# Reading a nanobody interface with a Bacteroidota phosphohydrolase

The target is a phosphohydrolase from Bacteroidota, or possibly one domain of it.

Target sequence: MILKATEFAANKHRGQFRKGNLNTPYINHPIKVAYILERAGINDEEVLAAAILHDVIEDTDVTYSDIKNIFNERVADVVLEVSDDKELTKDERKDRQVKNAPRLSYEAKLIRIADKICNIQDVCGKDVPDWSYERKYEYLEWAKNVVDQIAGTHEVLENLFYDEHRWGRLKI

Starting nanobody, numbered sequentially along the chain: QVQLQESGGGLVQAGGSLRLSCAASGNTSGIKIMGWYRQAPGKEREFVAGIYGGRTGYADSVKGRFTISRDNAKNTVYLQMNSLKPEDTAVYYCAARDDLKLDYYWGQGTQVTVSS

Modelled complex:
Amino acid sequence: MILKATEFAANKHRGQFRKGNLNTPYINHPIKVAYILERAGINDEEVLAAAILHDVIEDTDVTYSDIKNIFNERVADVVLEVSDDKELTKDERKDRQVKNAPRLSYEAKLIRIADKICNIQDVCGKDVPDWSYERKYEYLEWAKNVVDQIAGTHEVLENLFYDEHRWGRLKI
Amino acid sequence: QVQLQESGGGLVQAGGSLRLSCAASGNTSGIKIMGWYRQAPGKEREFVAGIYGGRTGYADSVKGRFTISRDNAKNTVYLQMNSLKPEDTAVYYCAARDDLKLDYYWGQGTQVTVSS
């Protein structure tokens, strides 16, 4: 399942890049999210596949039905849960992530925490666009607000996130 | 393959001071993150102080009392601990890691005991 999800996501994210100076292929992000989950002891292949696919609805022409038919309903449901509505403004999507976090399934909560770990590492790292200090700080605090809403989900992942948040504050 | 060696722990009376040292050796070229964590009996390991590129950060419980510094020529990080309290009693661990990784290299730990 994992290799199938990776090949599918890599094809759909083709020509997409992470924000940053290194022109990193977008597929590197969902692979890292799945890797962080596995390191934390999450071995459920459907959760790992959903992590690899977690941006395909949001950032490509892939639909819920595509994922359901190619993989299964559980994977599709989890990916849908973590997909923002692109018709909303960026601020509205950020606010929704905070407010809706407690309603996420356990699987979606795991992916959300791992995604925020990856994103704050990127925002605070060398590869990220030259964002102002204030923009990086606002991103760090927003990511923390999201994870705070789902405290009690998974101790290992939460400890990783808060540790990365702390180091991120030093890097910016 | 990074090795960390702590020194400077011991027994001290409340209000006293200690200076911990942590010397890093081995392949340190990728190590950008260095700091101190501590673990009291029956508690989880907690962050104390960190240093990255000359910038420092502290746990709220030690702000104003502890100072972290780094000697890049010696690959050594220091923790100056002033106005020590019994609640500072713990095993203190030096930590180091690559900026892009999540796994730490840890020292063996040094005991700090603060008597009332």

Every structure and every effect on binding described here comes from computation, and none has been measured.

## CDR2 and CDR3 against the target's helices

The first variant, G57Y, is predicted to be damaging relative to the starting design, which remains the template, the best design so far and the base for each swap. In CDR2, Gly57 only grazes target Leu170, whereas tyrosine rests against both Leu170 and Arg166. Binder Asp99 gains contact with target Lys171, but framework Tyr37 loses its hydrogen bond to target Trp167, so the ring may fit only by shifting the binder.

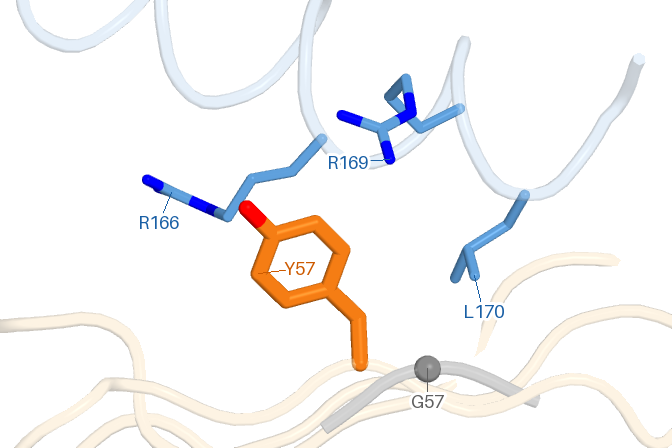
G57Y beside target Arg166, Arg169 and Leu170, with the old side chain gray, the new one orange and target residues blue. Here and below, any dashes link polar atoms that lie close in one sampled model; the text goes by what most predictions agree on, which may be fewer bonds.

Combining T56V with R97H makes the nanobody far less likely to bind, by the model, and leaves it without a reliable placement. In the template, Thr56 brushes target Leu170, while CDR3 Arg97 forms a salt bridge with target Glu164. Shorter and mostly neutral, histidine would struggle to keep that bridge, though this variant cannot separate the swaps.

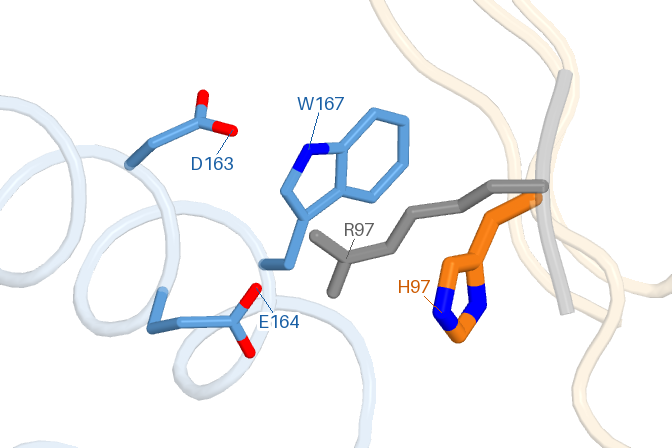
R97H laid onto the template's pose, with target Asp163, Glu164 and Trp167.

L102K, in CDR3, is predicted to be severely damaging. Leu102 nestles against target Ile36, Arg39 and Glu164, but with lysine the complex cannot be modelled with confidence. Despite the nearby glutamate, the site probably offers mainly nonpolar surface, including the carbon stems of charged side chains, where burying a charge is costly.

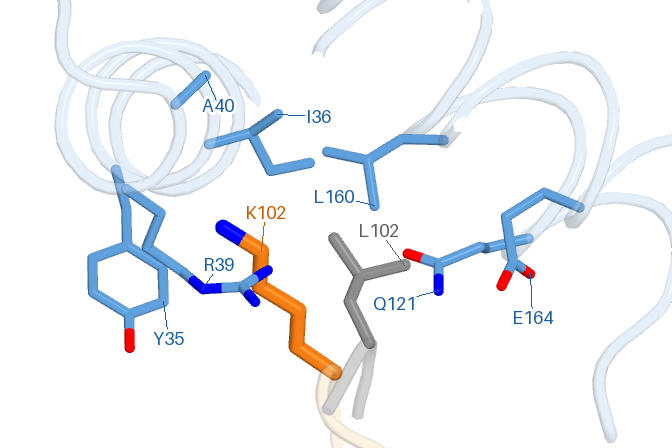
L102K laid onto the template's pose, among target residues including Tyr35, Ile36, Arg39 and Glu164.

Back in CDR2, G57W leaves the design much less likely to bind, by the model. Glycine's faint contact with target Leu170 gives way to an uncertain binding arrangement. Tryptophan is larger than tyrosine and fares worse, which suggests that room is limited here.

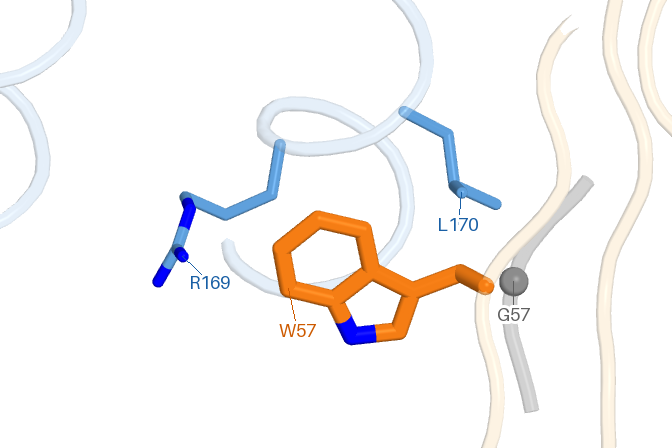
G57W with target Arg169 and Leu170.

The CDR3 swap Y104F is predicted to be tolerated, with no gain, so the template stays. Tyr104 hydrogen-bonds to target Asp163 and Trp167; phenylalanine, lacking the hydroxyl, simply lies against Trp167. Meanwhile binder Ile33 meets target Lys171, and binder Leu102 leaves target Glu164. The hydrogen bonds appear dispensable when a ring of similar size remains.

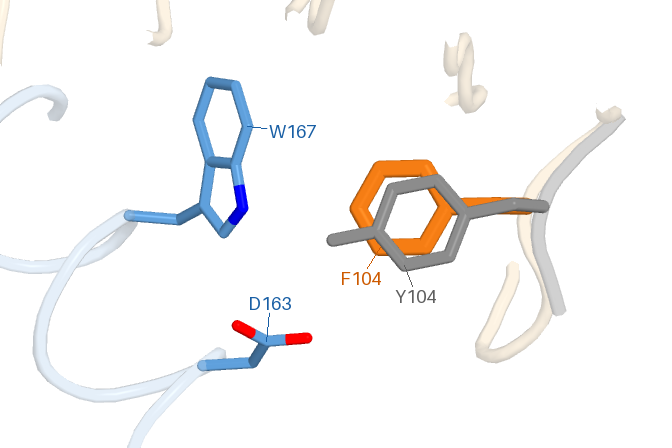
Y104F with target Asp163 and Trp167.

T56V on its own is predicted to be neutral and is not kept. Valine has roughly threonine's shape and skims target Leu170 just as lightly. This points to R97H as the likely source of harm in the earlier pair.

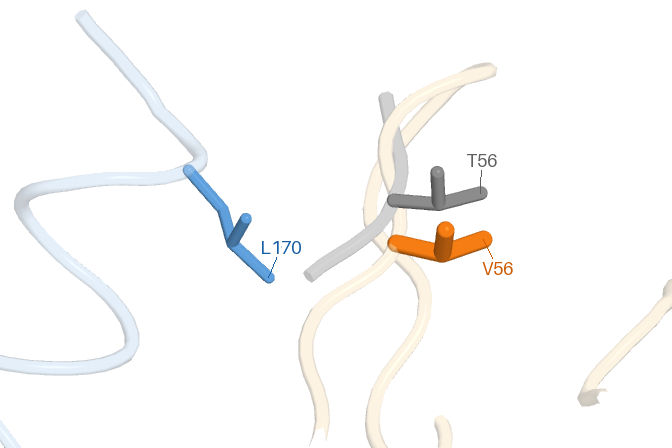
T56V next to target Leu170.

With Y104W, the model finds the nanobody less likely to bind. Like phenylalanine, tryptophan trades the hydrogen bonds to target Asp163 and Trp167 for packing against Trp167. The changes elsewhere are similar too, except that binder Leu102 also reaches target Tyr35. The contacts therefore do not explain the different outcome, although the larger ring may be harder to accommodate.

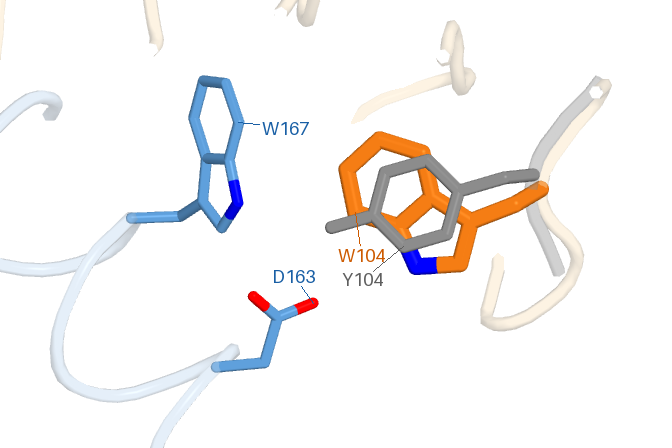
Y104W with target Asp163 and Trp167.

G50D, in CDR2, is predicted to be strongly damaging. Gly50 sits just within reach of target Trp167 and Leu170, and the aspartate variant has no dependable fit. A carboxylate here would plausibly be both crowded and deprived of water beside these hydrophobic residues.

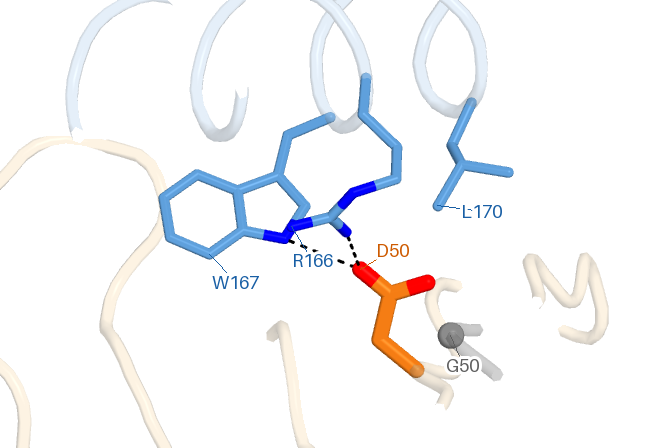
G50D near target Arg166, Trp167 and Leu170.

Pairing T56M with L102K makes binding far less likely in the model. The template's light touch on target Leu170 and its packing around target Ile36 cannot be followed into this variant, whose placement is uncertain. L102K alone suffices for such a loss, so little can be learned about methionine.

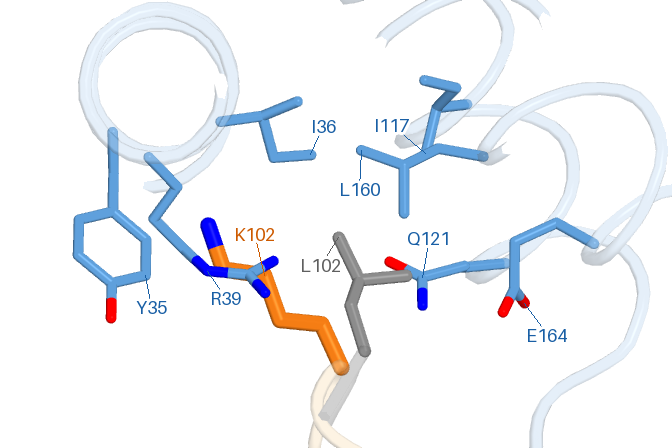
L102K from the paired variant laid onto the template's pose, with target residues including Ile36, Arg39, Ile117 and Glu164.

L102F is predicted to be tolerated, about level with the template, which keeps leucine. Phenylalanine retains contact with target Ile36 and Glu164, loses Arg39 and extends to target Lys32, Ile117 and Gln121. Binder Lys101 also gains a backbone hydrogen bond with target Gln121. Set beside L102K, this suggests that nonpolar character matters more here than exact shape, and that broader contact need not improve a prediction.

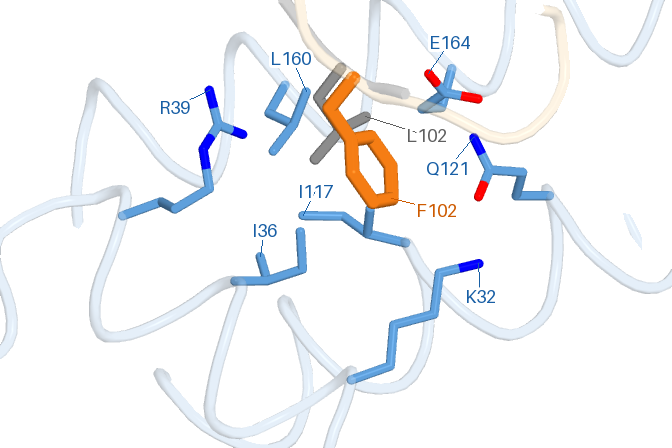
L102F among target residues including Lys32, Ile36, Ile117, Gln121 and Glu164.

## Loop positions around target Gln121, Glu164 and Trp167

The CDR3 swap K101Q is predicted to be advantageous, and this variant becomes the template. Lys101 only brushes target Gln121; glutamine makes similarly light contact with Gln121 and Glu164. Elsewhere, binder Ile33 and Asp99 settle against target Lys171. The direct contacts explain little, but removing a charge while staying polar may let the loops seat better.

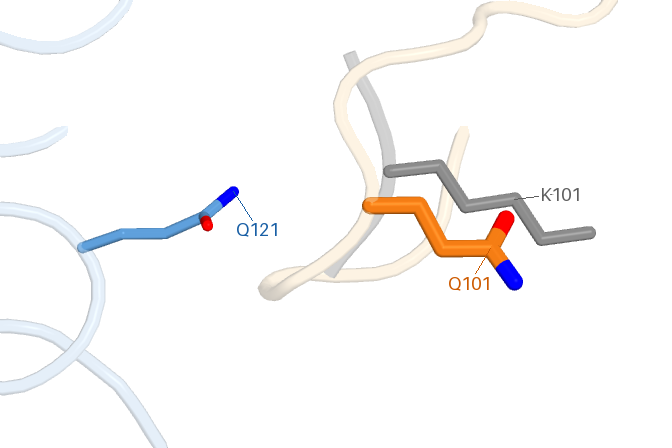
K101Q beside target Gln121.

G54D, in CDR2, leaves the design about as likely to bind as the new template, by the model, and is not carried forward. Neither glycine nor aspartate keeps in contact with the target. The acid presumably faces solvent, unlike the same side chain at binder position 50.

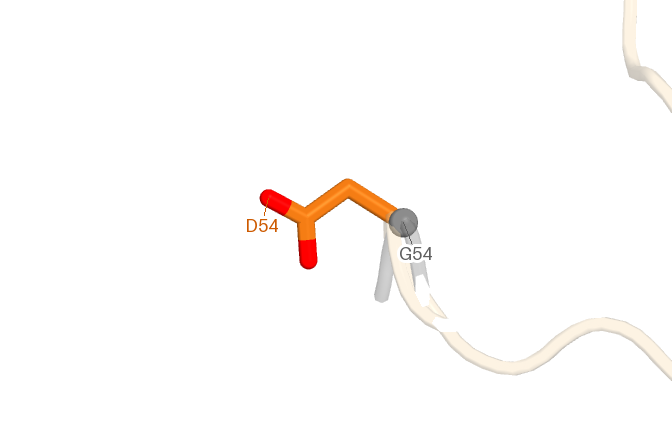
G54D, with no target residue close enough to be drawn.

In CDR3, R97L is predicted to be highly damaging, and no trustworthy complex emerges. Leucine removes the positive charge near target Lys171, but it also cannot form arginine's salt bridge to target Glu164. As the histidine variant suggests too, that bridge seems to be worth more than any relief from repulsion.

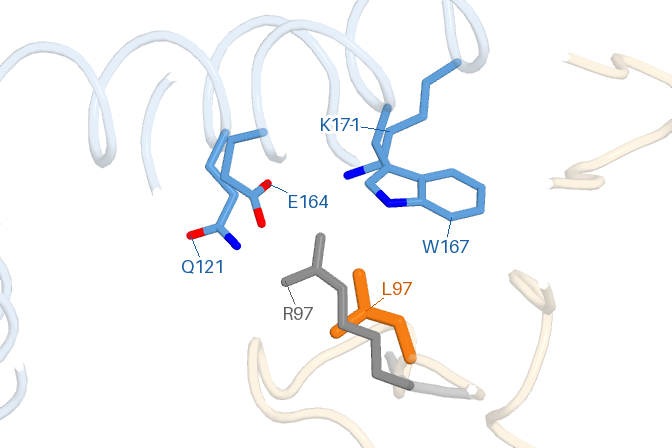
R97L laid onto the template's pose, with target Gln121, Glu164, Trp167 and Lys171.

The CDR2 variant G50L is much less likely to bind, according to the model. Where glycine fits close to target Trp167 and Leu170, leucine leaves the docking unresolved. Since an acidic and a hydrophobic side chain both fare badly, lack of space is the simplest inference.

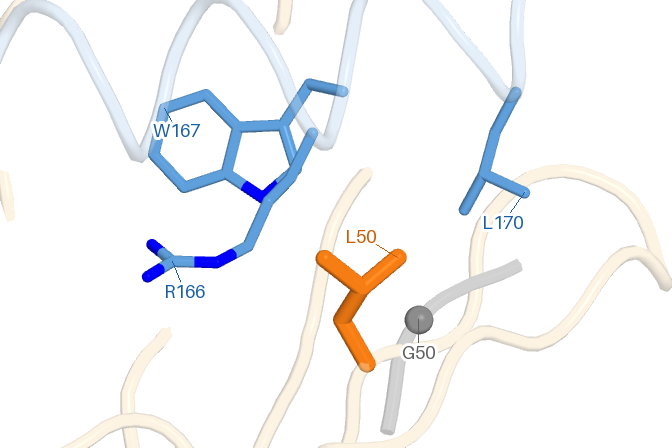
G50L near target Arg166, Trp167 and Leu170.

Together, R97S and Y104T are predicted to be very damaging. The salt bridge to target Glu164 and the hydrogen bonds to target Asp163 and Trp167 disappear, neither new residue holds a lasting contact, and the nanobody adopts a different pose. Both side chains may be too short to reach this helix, but their shares of the loss are unknown.

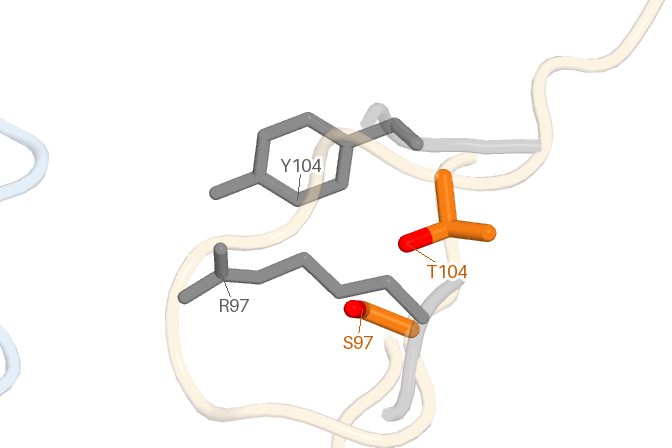
R97S and Y104T, with the old binder laid onto the new pose and no target residue close enough to be drawn.

## CDR1 near target Lys126, and the base of CDR3

Together, K32R and D98G are predicted to be advantageous, and both enter the template. In CDR1, binder Lys32 grazes target Lys126, and arginine puts its positive charge close to that same lysine, hardly an obvious benefit. Binder position 98 has no consistent target contact before or after. Elsewhere, binder Leu102 gains packing against target Tyr35, and binder Arg97 no longer sits near the like charge of target Lys171. Glycine might let CDR3 relax, but neither swap is tested alone, so the credit belongs to the pair.

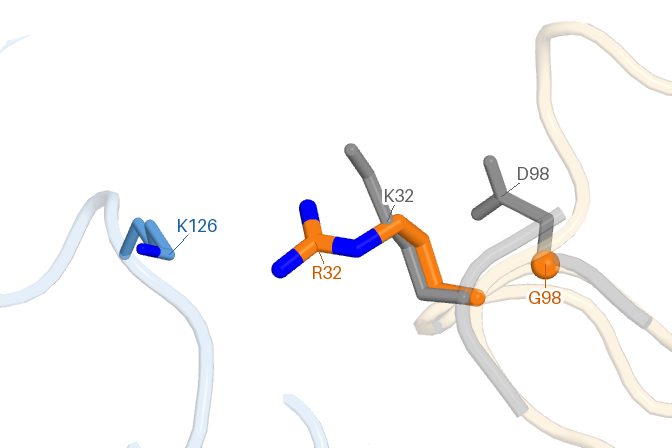
K32R and D98G, with target Lys126.

## The whole interface

The best design overall carries K32R, D98G and K101Q. By the model it is far more likely to bind than the starting nanobody, and its interface is predicted with confidence.

Final sequence: QVQLQESGGGLVQAGGSLRLSCAASGNTSGIRIMGWYRQAPGKEREFVAGIYGGRTGYADSVKGRFTISRDNAKNTVYLQMNSLKPEDTAVYYCAARGDLQLDYYWGQGTQVTVSS

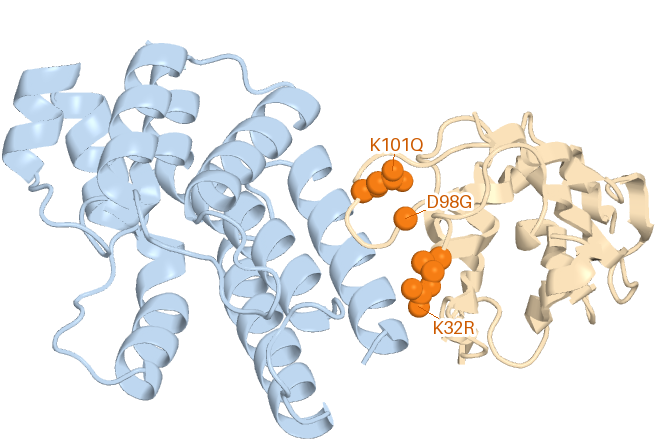
The final complex, with the target pale blue, the binder pale orange and the side chains changed by K32R, D98G and K101Q as orange spheres.

The predictions favor a binder that covers the target's last helix, from Asp163 to Lys171, while CDR3 reaches across to target Tyr35, Ile36 and Gln121. On the binder, they favor arginine at 97 to pair with target Glu164, a nonpolar leucine or phenylalanine at 102, and tyrosine or phenylalanine at 104 beside target Trp167. Glutamine is preferred to lysine at 101, and Arg32 with Gly98 is favored as a pair.

Other modelled contacts are never tested by a swap. Binder Ile33, Phe47 and Tyr52 supply packing along that last helix, Tyr37 and Arg55 add hydrogen bonds, and Asp103 forms a salt bridge with target Arg39.

The predictions also favor keeping glycine at binder positions 50 and 57, while Asp54 and Val56 make little difference. They argue against added bulk at 50, large rings at 57, a positive charge at 102, tryptophan at 104 and giving up the arginine at 97.